# Tuning a nanobody against a bacterial integrase

The surface this nanobody covered was mostly helical, a mix of aromatic and aliphatic side chains bordered by loops carrying charged residues. It belonged to an integrase from Gammaproteobacteria, possibly just one domain of the protein.

The target: MEQWVRERVDTYLRHGGKTSRRAMVKRLIAILLDIRQYEPGVRQPPQIGRAHIHRYWARQSQLADRTRQDHWYALCLLWALLERPGEPPKPPLV

The starting nanobody: QVQLQESGGGSVQAGGSLTLSCAASGYTFSNYAMGWFRQAPGKENEGVAAISSNGGSTTYADSVKGRFTISRDNAKDTVYLRMNSLKPEDTAIYYCASLIILSLSPEFVLYWGQGTQVTVSS

Backbone model:
């Protein structure tokens, strides 16, 4: 998980506001480690599908709206690194 | 290797027009929102315009609304910025960018272009 992300974000981390970019990358790694812990078939990020993200949101139902938005931004980074069209599933409304 | 190459910059008199182009290669351009950002000497980088991956949504900085138009041609892997009614304060280096999301915030830029100079004389 961590190695896959770090191999692909080098250019992203070198440009612009480095503190906020590092925080987004750390958040993505934490999300991926959570998904790997609870999803036996997921070993690497390319195996993550929309259903895994929906179940991730169910595990995070107590997060504040602002925190869920930050997690969703990190998942948007994942979608971009995977070169997937569209957007990841948004958190459910509270 | 992702490459974003801007063109169409130059010098123009106030009230004039320019169109910037950005050719993308090394990735699937149609999967990404795209943006234009600018940096004047001694100032922070600012988002100018952004367009969604399919071209269906656009957003603009208040300072350029009604004067600038972003568009894209996914068949040519190219994004455009048409700039009308140019003012001296539009003088900057303009950067094409691939975006993580449709946003004018630089923190959501995934790939940056090389930059092209636009100079507007009074």
């Amino acid at each position: 998980m961590e190695q896959w992300v770090r191999e692909r974000v080098d250019t992203y981390l070198r440009h612009g506001g480095k503190t906020s970019r590092r925080a987004m990358v750390k958040r993505l790694i934490a999300i991926l480690l959570d998904i790997r812990q609870y999803e036996p078939g997921v070993r690497q990020p390319p195996q993550i599908g929309r259903a895994h993200i929906h179940r991730y949101w169910a595990r995070q139902s107590q997060l504040a709206d602002r925190t869920r938005q930050d997690h969703w931004y990190a998942l948007c980074l994942l979608w971009a690194l995977l070169e997937r069209p569209g957007e990841p599933p948004k958190p459910p409304l509270v | 290797q992702v490459q974003l190459q801007e063109s169409g910059g130059g010098s123009v008199q106030a009230g004039g027009s320019l169109t910037l182009s950005c050719a993308a290669s090394g990735y699937t351009f149609s999967n990404y929102a795209m943006g234009w950002f600018r940096q004047a000497p001694g100032k922070e980088n600012e988002g100018v315009a952004a367009i969604s991956s399919n071209g269906g949504s656009t957003t603009y900085a208040d300072s350029v609304k009604g004067r600038f138009t972003i568009s894209r041609d996914n068949a040519k892997d190219t994004v455009y910025l048409r700039m009308n009614s140019l003012k001296p304060e539009d003088t900057a280096i303009y950067y094409c960018a691939s975006l993580i999301i449709l946003s004018l915030s630089p923190e959501f830029v995934l790939y940056w272009g090389q930059g092209t100079q636009v100079t507007v004389s009074s």

CDR3 lay across the target's helices around Tyr12, Met24, Tyr73 and Cys76, while CDR1 reached toward the target's Ala80, Glu83 and Pro85. Numbering is sequential along each chain, with no antibody scheme applied.

Every structure and outcome here came from comparing computed models, and none was measured. Each round changed the template, meaning the best design up to that point, and was judged against it.

## Round 1: Y32I/L110S

The binder's Tyr32 packed on the target's Ala80 and hydrogen-bonded to its backbone, while the binder's Leu110 rested on the target's Tyr12. According to the prediction, the Y32I/L110S variant bound far worse than the template. The model could no longer place it reliably. Losing a hydrogen bond and a hydrophobic contact together may have been too much, though the two effects could not be separated.

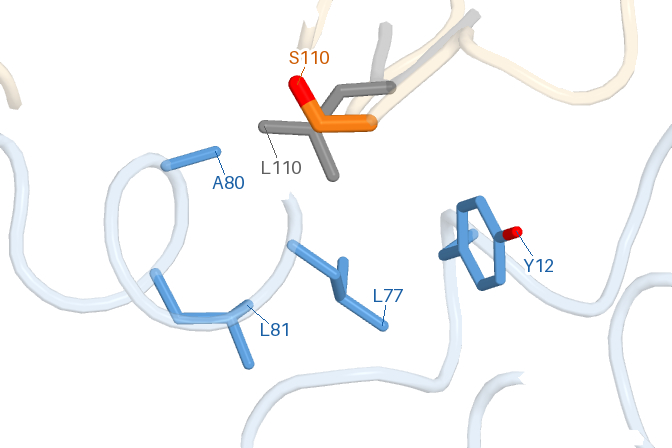
L110S beside the target's Tyr12, Leu77, Ala80 and Leu81, with the old side chain gray, the new one orange and target residues blue. These views use one predicted model apiece and draw its polar contacts as dashes; the discussion ignores those that don't recur across predictions.

## Round 2: Y32R/F108E

This pair replaced the same Tyr32 along with the binder's Phe108, which packed against the target's Met24 and Tyr73. The predicted verdict on Y32R/F108E: essentially no effect.

Arg32 stayed on the target's Ala80 and hydrogen-bonded to the backbone of its Arg84, but Glu108 only grazed the target's Tyr73. Elsewhere, the binder's Thr28 gained hydrogen bonds to the target's Glu83, and the binder's Glu107 lost one to Tyr12. Gains and losses may have cancelled, and the template stayed.

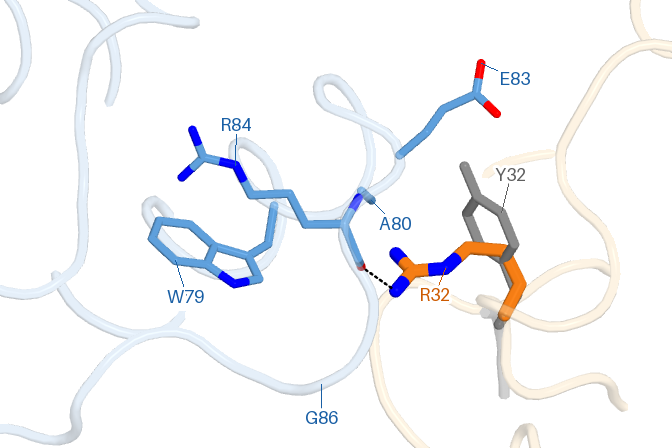
Y32R near the target's Ala80, Glu83 and Arg84.

## Round 3: I100Q/E107T

The binder's Ile100 sat against the target's Tyr12, Cys76 and Leu77, and the backbone of its Glu107 hydrogen-bonded to that tyrosine. The computed effect of I100Q/E107T on binding was strongly negative. No dependable binding mode emerged. A polar amide probably suited Ile100's oily surroundings poorly, although this round alone could not assign blame.

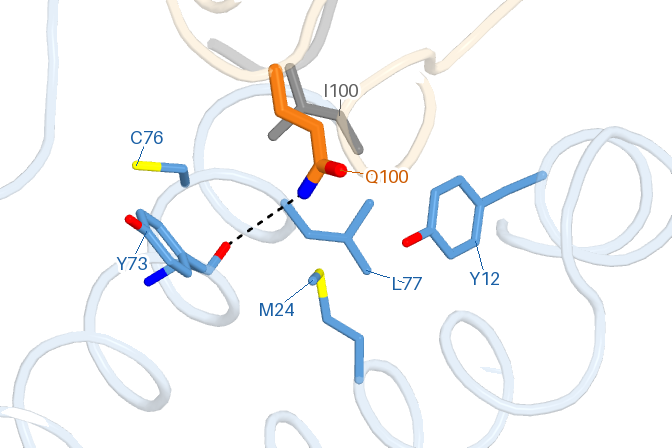
I100Q among the target's Tyr12, Met24, Cys76 and Leu77.

## Round 4: I100F/E107T

Ile100 was again exchanged in its hydrophobic niche, this time for phenylalanine, with the same threonine replacing Glu107. The I100F/E107T variant was predicted to bind far better, and it became the template.

Phe100 kept the isoleucine's three partners and also reached the target's Met24. Thr107 retained the backbone hydrogen bond and added one to the target's Ser20. Since round 3 also carried Thr107, the gap between those variants came from position 100, where a nonpolar ring seemed to fill the pocket well. Threonine's own contribution remained unknown.

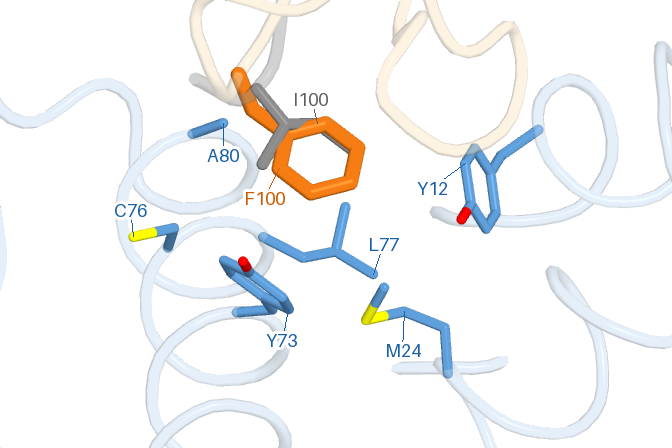
I100F with the target's Tyr12, Met24, Cys76 and Leu77.

## Round 5: N31M/F100T

In this template, the binder's Asn31 leaned on the target's Pro85, and Phe100 spanned the pocket. N31M/F100T against the integrase: highly unfavorable in the model.

Met31 still touched Pro85, but Thr100 met only the target's Leu77 and Ala80, giving up Tyr12, Met24 and Cys76. An underfilled pocket was the likeliest explanation.

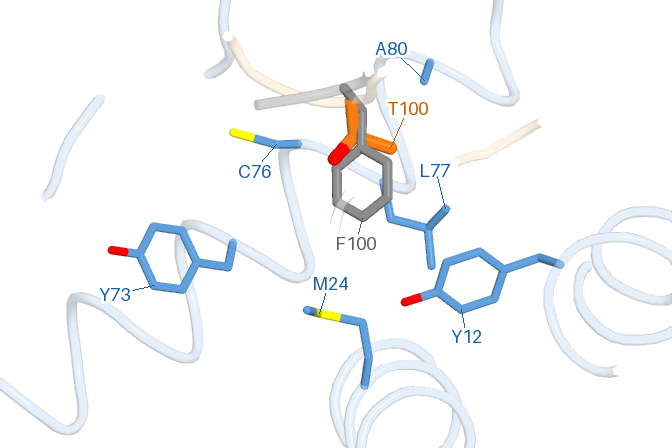
F100T with the target's Tyr12, Met24, Leu77 and Ala80.

## Round 6: F100Y/F108Y

The binder's Phe100 and Phe108, which both touched the target's Met24, each received a hydroxyl group. The expected effect of F100Y/F108Y on binding was negative.

Tyr100 hydrogen-bonded to the target's Tyr12 and kept most of its packing, and Tyr108 stayed on the target's Tyr73. Neither reached Met24, however. The new bond apparently did not repay the lost packing and the cost of accommodating polar groups.

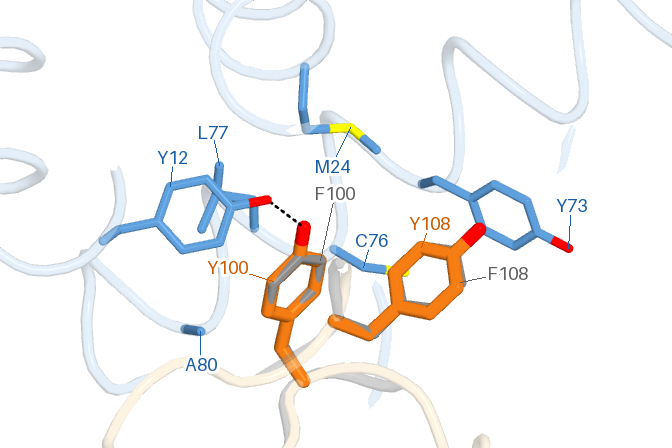
F100Y/F108Y around the target's Tyr12, Met24 and Tyr73.

## Round 7: F100W/I101R

Next to the pocket-bound Phe100, the binder's Ile101 packed on the target's Tyr73 and Cys76. The model had the F100W/I101R variant binding far worse than the template. It found no convincing arrangement for the complex. Tryptophan may have been too bulky, arginine too polar for its neighbours, or both.

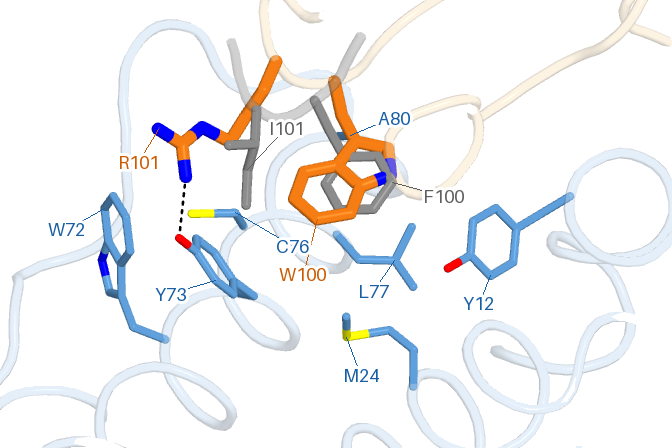
F100W/I101R near the target's Tyr12, Trp72, Tyr73 and Cys76.

## Round 8: N31I/P106H

The binder's Asn31 lay on the target's Pro85, and the backbone of its Pro106 hydrogen-bonded to the target's Arg21. The computed verdict on N31I/P106H: favorable. Both changes entered the template.

Ile31 packed on the target's Glu83 as well as Pro85, while His106 preserved the backbone bond. Broader nonpolar contact at position 31 was a plausible reason, but neither change was tested alone.

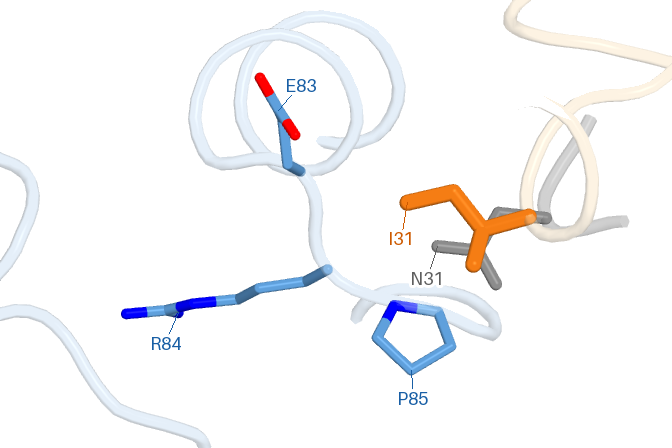
N31I beside the target's Glu83, Arg84 and Pro85.

## Round 9: T28I

The binder's Thr28 only brushed the target's Glu83. The predicted effect of T28I on binding was neutral, so threonine stayed. Ile28 made the same glancing contact, probably sitting too far out for its extra hydrophobic surface to matter.

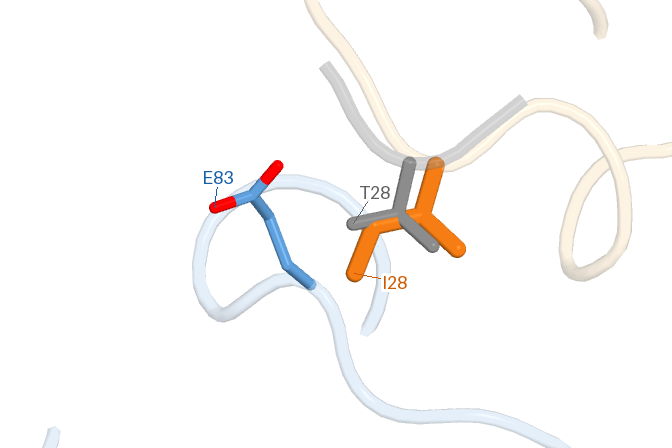
T28I near the target's Glu83.

## Round 10: I101L

The binder's Ile101, resting on the target's Tyr73 and Cys76, was swapped for its isomer. According to the prediction, the I101L variant bound better, and it became the template.

Leu101 traded Cys76 for the target's Trp72 while keeping Tyr73. Leucine branches one carbon farther from the backbone, which may have let it sit more comfortably against the two rings.

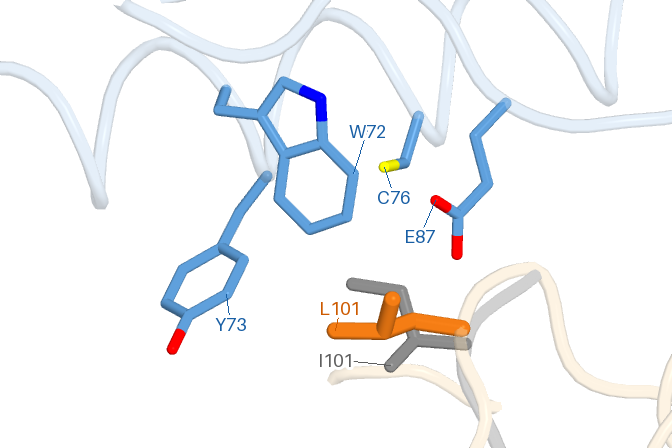
I101L with the target's Trp72, Tyr73 and Cys76.

## Round 11: F100R

Arginine replaced the binder's Phe100, still nestled among the target's Tyr12, Met24, Cys76 and Leu77. F100R against the integrase: strongly unfavorable by prediction. The nanobody no longer docked with any certainty. This lone change confirmed that the model was sensitive to position 100, presumably because a charge is costly to bury among nonpolar side chains.

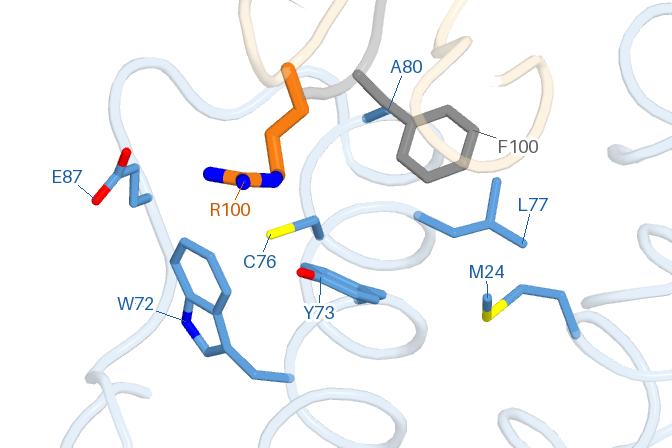
F100R near the target's Met24, Tyr73, Cys76 and Leu77.

## Round 12: Y32E/L101I

The binder's Tyr32 held the target's Ala80 through packing and a hydrogen bond, and its Leu101 lay on the target's Trp72 and Tyr73. The modelled effect of Y32E/L101I on binding was negative.

Glu32 lost the bond and scarcely reached Ala80. Ile101 touched both rings plus Cys76, so merely reaching Trp72 could not explain leucine's advantage. Undoing round 10 probably hurt, leaving glutamate's share uncertain.

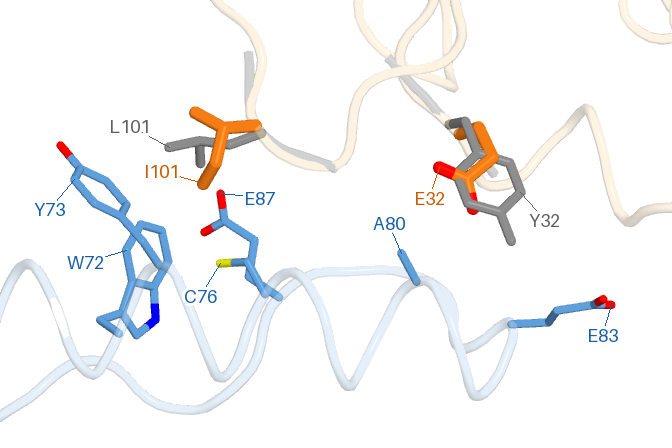
Y32E/L101I with the target's Trp72, Tyr73, Cys76 and Ala80.

## Round 13: I31T/F108M

The binder's Ile31 covered the target's Glu83 and Pro85, while its Phe108 contacted the target's Met24 and Tyr73. The I31T/F108M variant was expected to bind worse than the template.

Thr31 made only faint contact with Pro85. Met108 kept both partners, but the binder's Phe100 lost Met24. Thinner packing at either site may have outweighed new contacts between the binder's His106 and the target's Gly17.

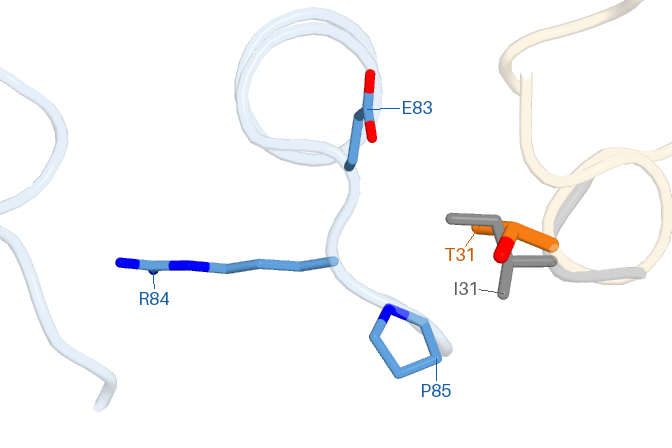
I31T beside the target's Glu83, Arg84 and Pro85.

## Round 14: I31V

Here the binder's Ile31, on the target's Glu83 and Pro85, was shortened by one carbon. The model's verdict on I31V: no appreciable effect. Isoleucine stayed.

Val31 kept both contacts, suggesting that a smaller branched hydrophobe sufficed. The binder's Thr28 also gained hydrogen bonds to Glu83, and its Leu110 met the target's Ala80, without any net benefit.

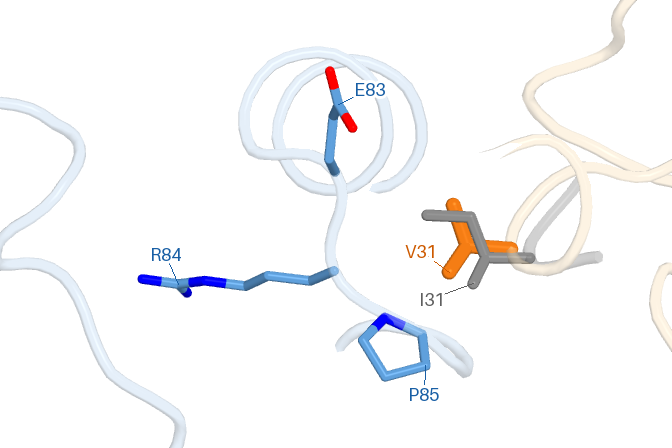
I31V beside the target's Glu83, Arg84 and Pro85.

## Round 15: F100Y/V109E

The binder's Phe100 occupied the hydrophobic pocket, and the backbone of its Val109 hydrogen-bonded to the target's Arg21. The predicted effect of F100Y/V109E on binding was strongly negative.

Glu109 formed a salt bridge with Arg21 and a hydrogen bond to the target's His15, but the backbone bond disappeared. Tyr100 again bonded to Tyr12 and missed Met24, and the binder's Thr107 lost both its hydrogen bonds. The new polar contacts seemed to come at the expense of CDR3's overall fit.

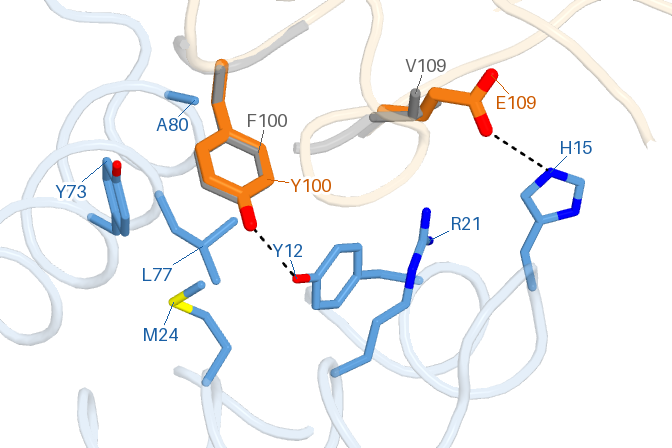
F100Y/V109E with the target's Tyr12, His15, Arg21 and Met24.

## Round 16: L101R

Arginine replaced the binder's Leu101 against the target's Trp72 and Tyr73. According to the prediction, the L101R variant bound worse than the template. Arg101 still packed on both rings, so the contacts alone did not explain the drop. Partly shielding its charge from water may have been the cost.

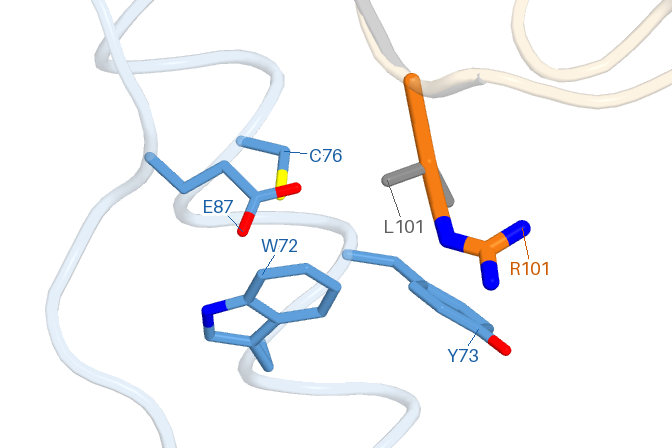
L101R with the target's Trp72, Tyr73, Cys76 and Glu87.

## What this target wants from a binder

The best design overall came from round 10 and carried N31I/I100F/I101L/P106H/E107T. It had a confidently modelled interface and was predicted to bind far better than the starting nanobody.

Its sequence: QVQLQESGGGSVQAGGSLTLSCAASGYTFSIYAMGWFRQAPGKENEGVAAISSNGGSTTYADSVKGRFTISRDNAKDTVYLRMNSLKPEDTAIYYCASLFLLSLSHTFVLYWGQGTQVTVSS

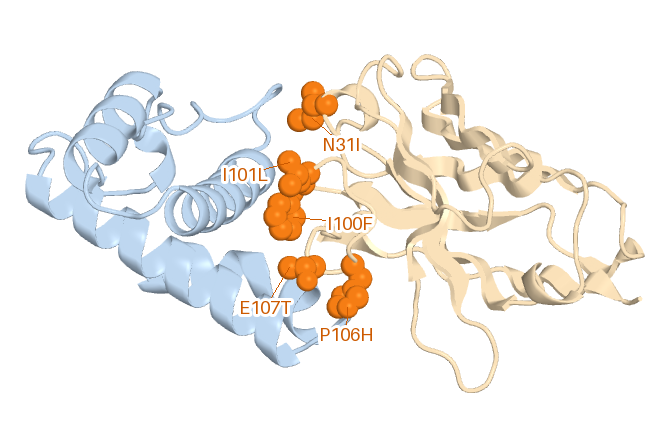
The whole final complex, with the target pale blue, the binder pale orange and side chains that differ from the start as orange spheres.

Above all, the predictions favor phenylalanine at binder position 100, filling the pocket formed by the target's Tyr12, Met24, Cys76 and Leu77. Beside it, they favor leucine over isoleucine or arginine at 101, against the target's Trp72 and Tyr73. At 31, isoleucine or valine suits the target's Glu83 and Pro85.

Around that core, the favored design keeps Tyr32 on the target's Ala80 and Phe108 on its Met24 and Tyr73, though neither position was varied alone and one joint replacement was tolerated. Binder positions 106, 107 and 109 supply backbone hydrogen bonds to the target's Arg21 and Tyr12, with Thr107 also reaching Ser20.

The predictions argue against small, polar or charged residues at 100, and the one variant with tryptophan there also fared poorly. They likewise discourage adding a hydrogen bond or salt bridge at the price of close nonpolar packing and CDR3's existing backbone bonds.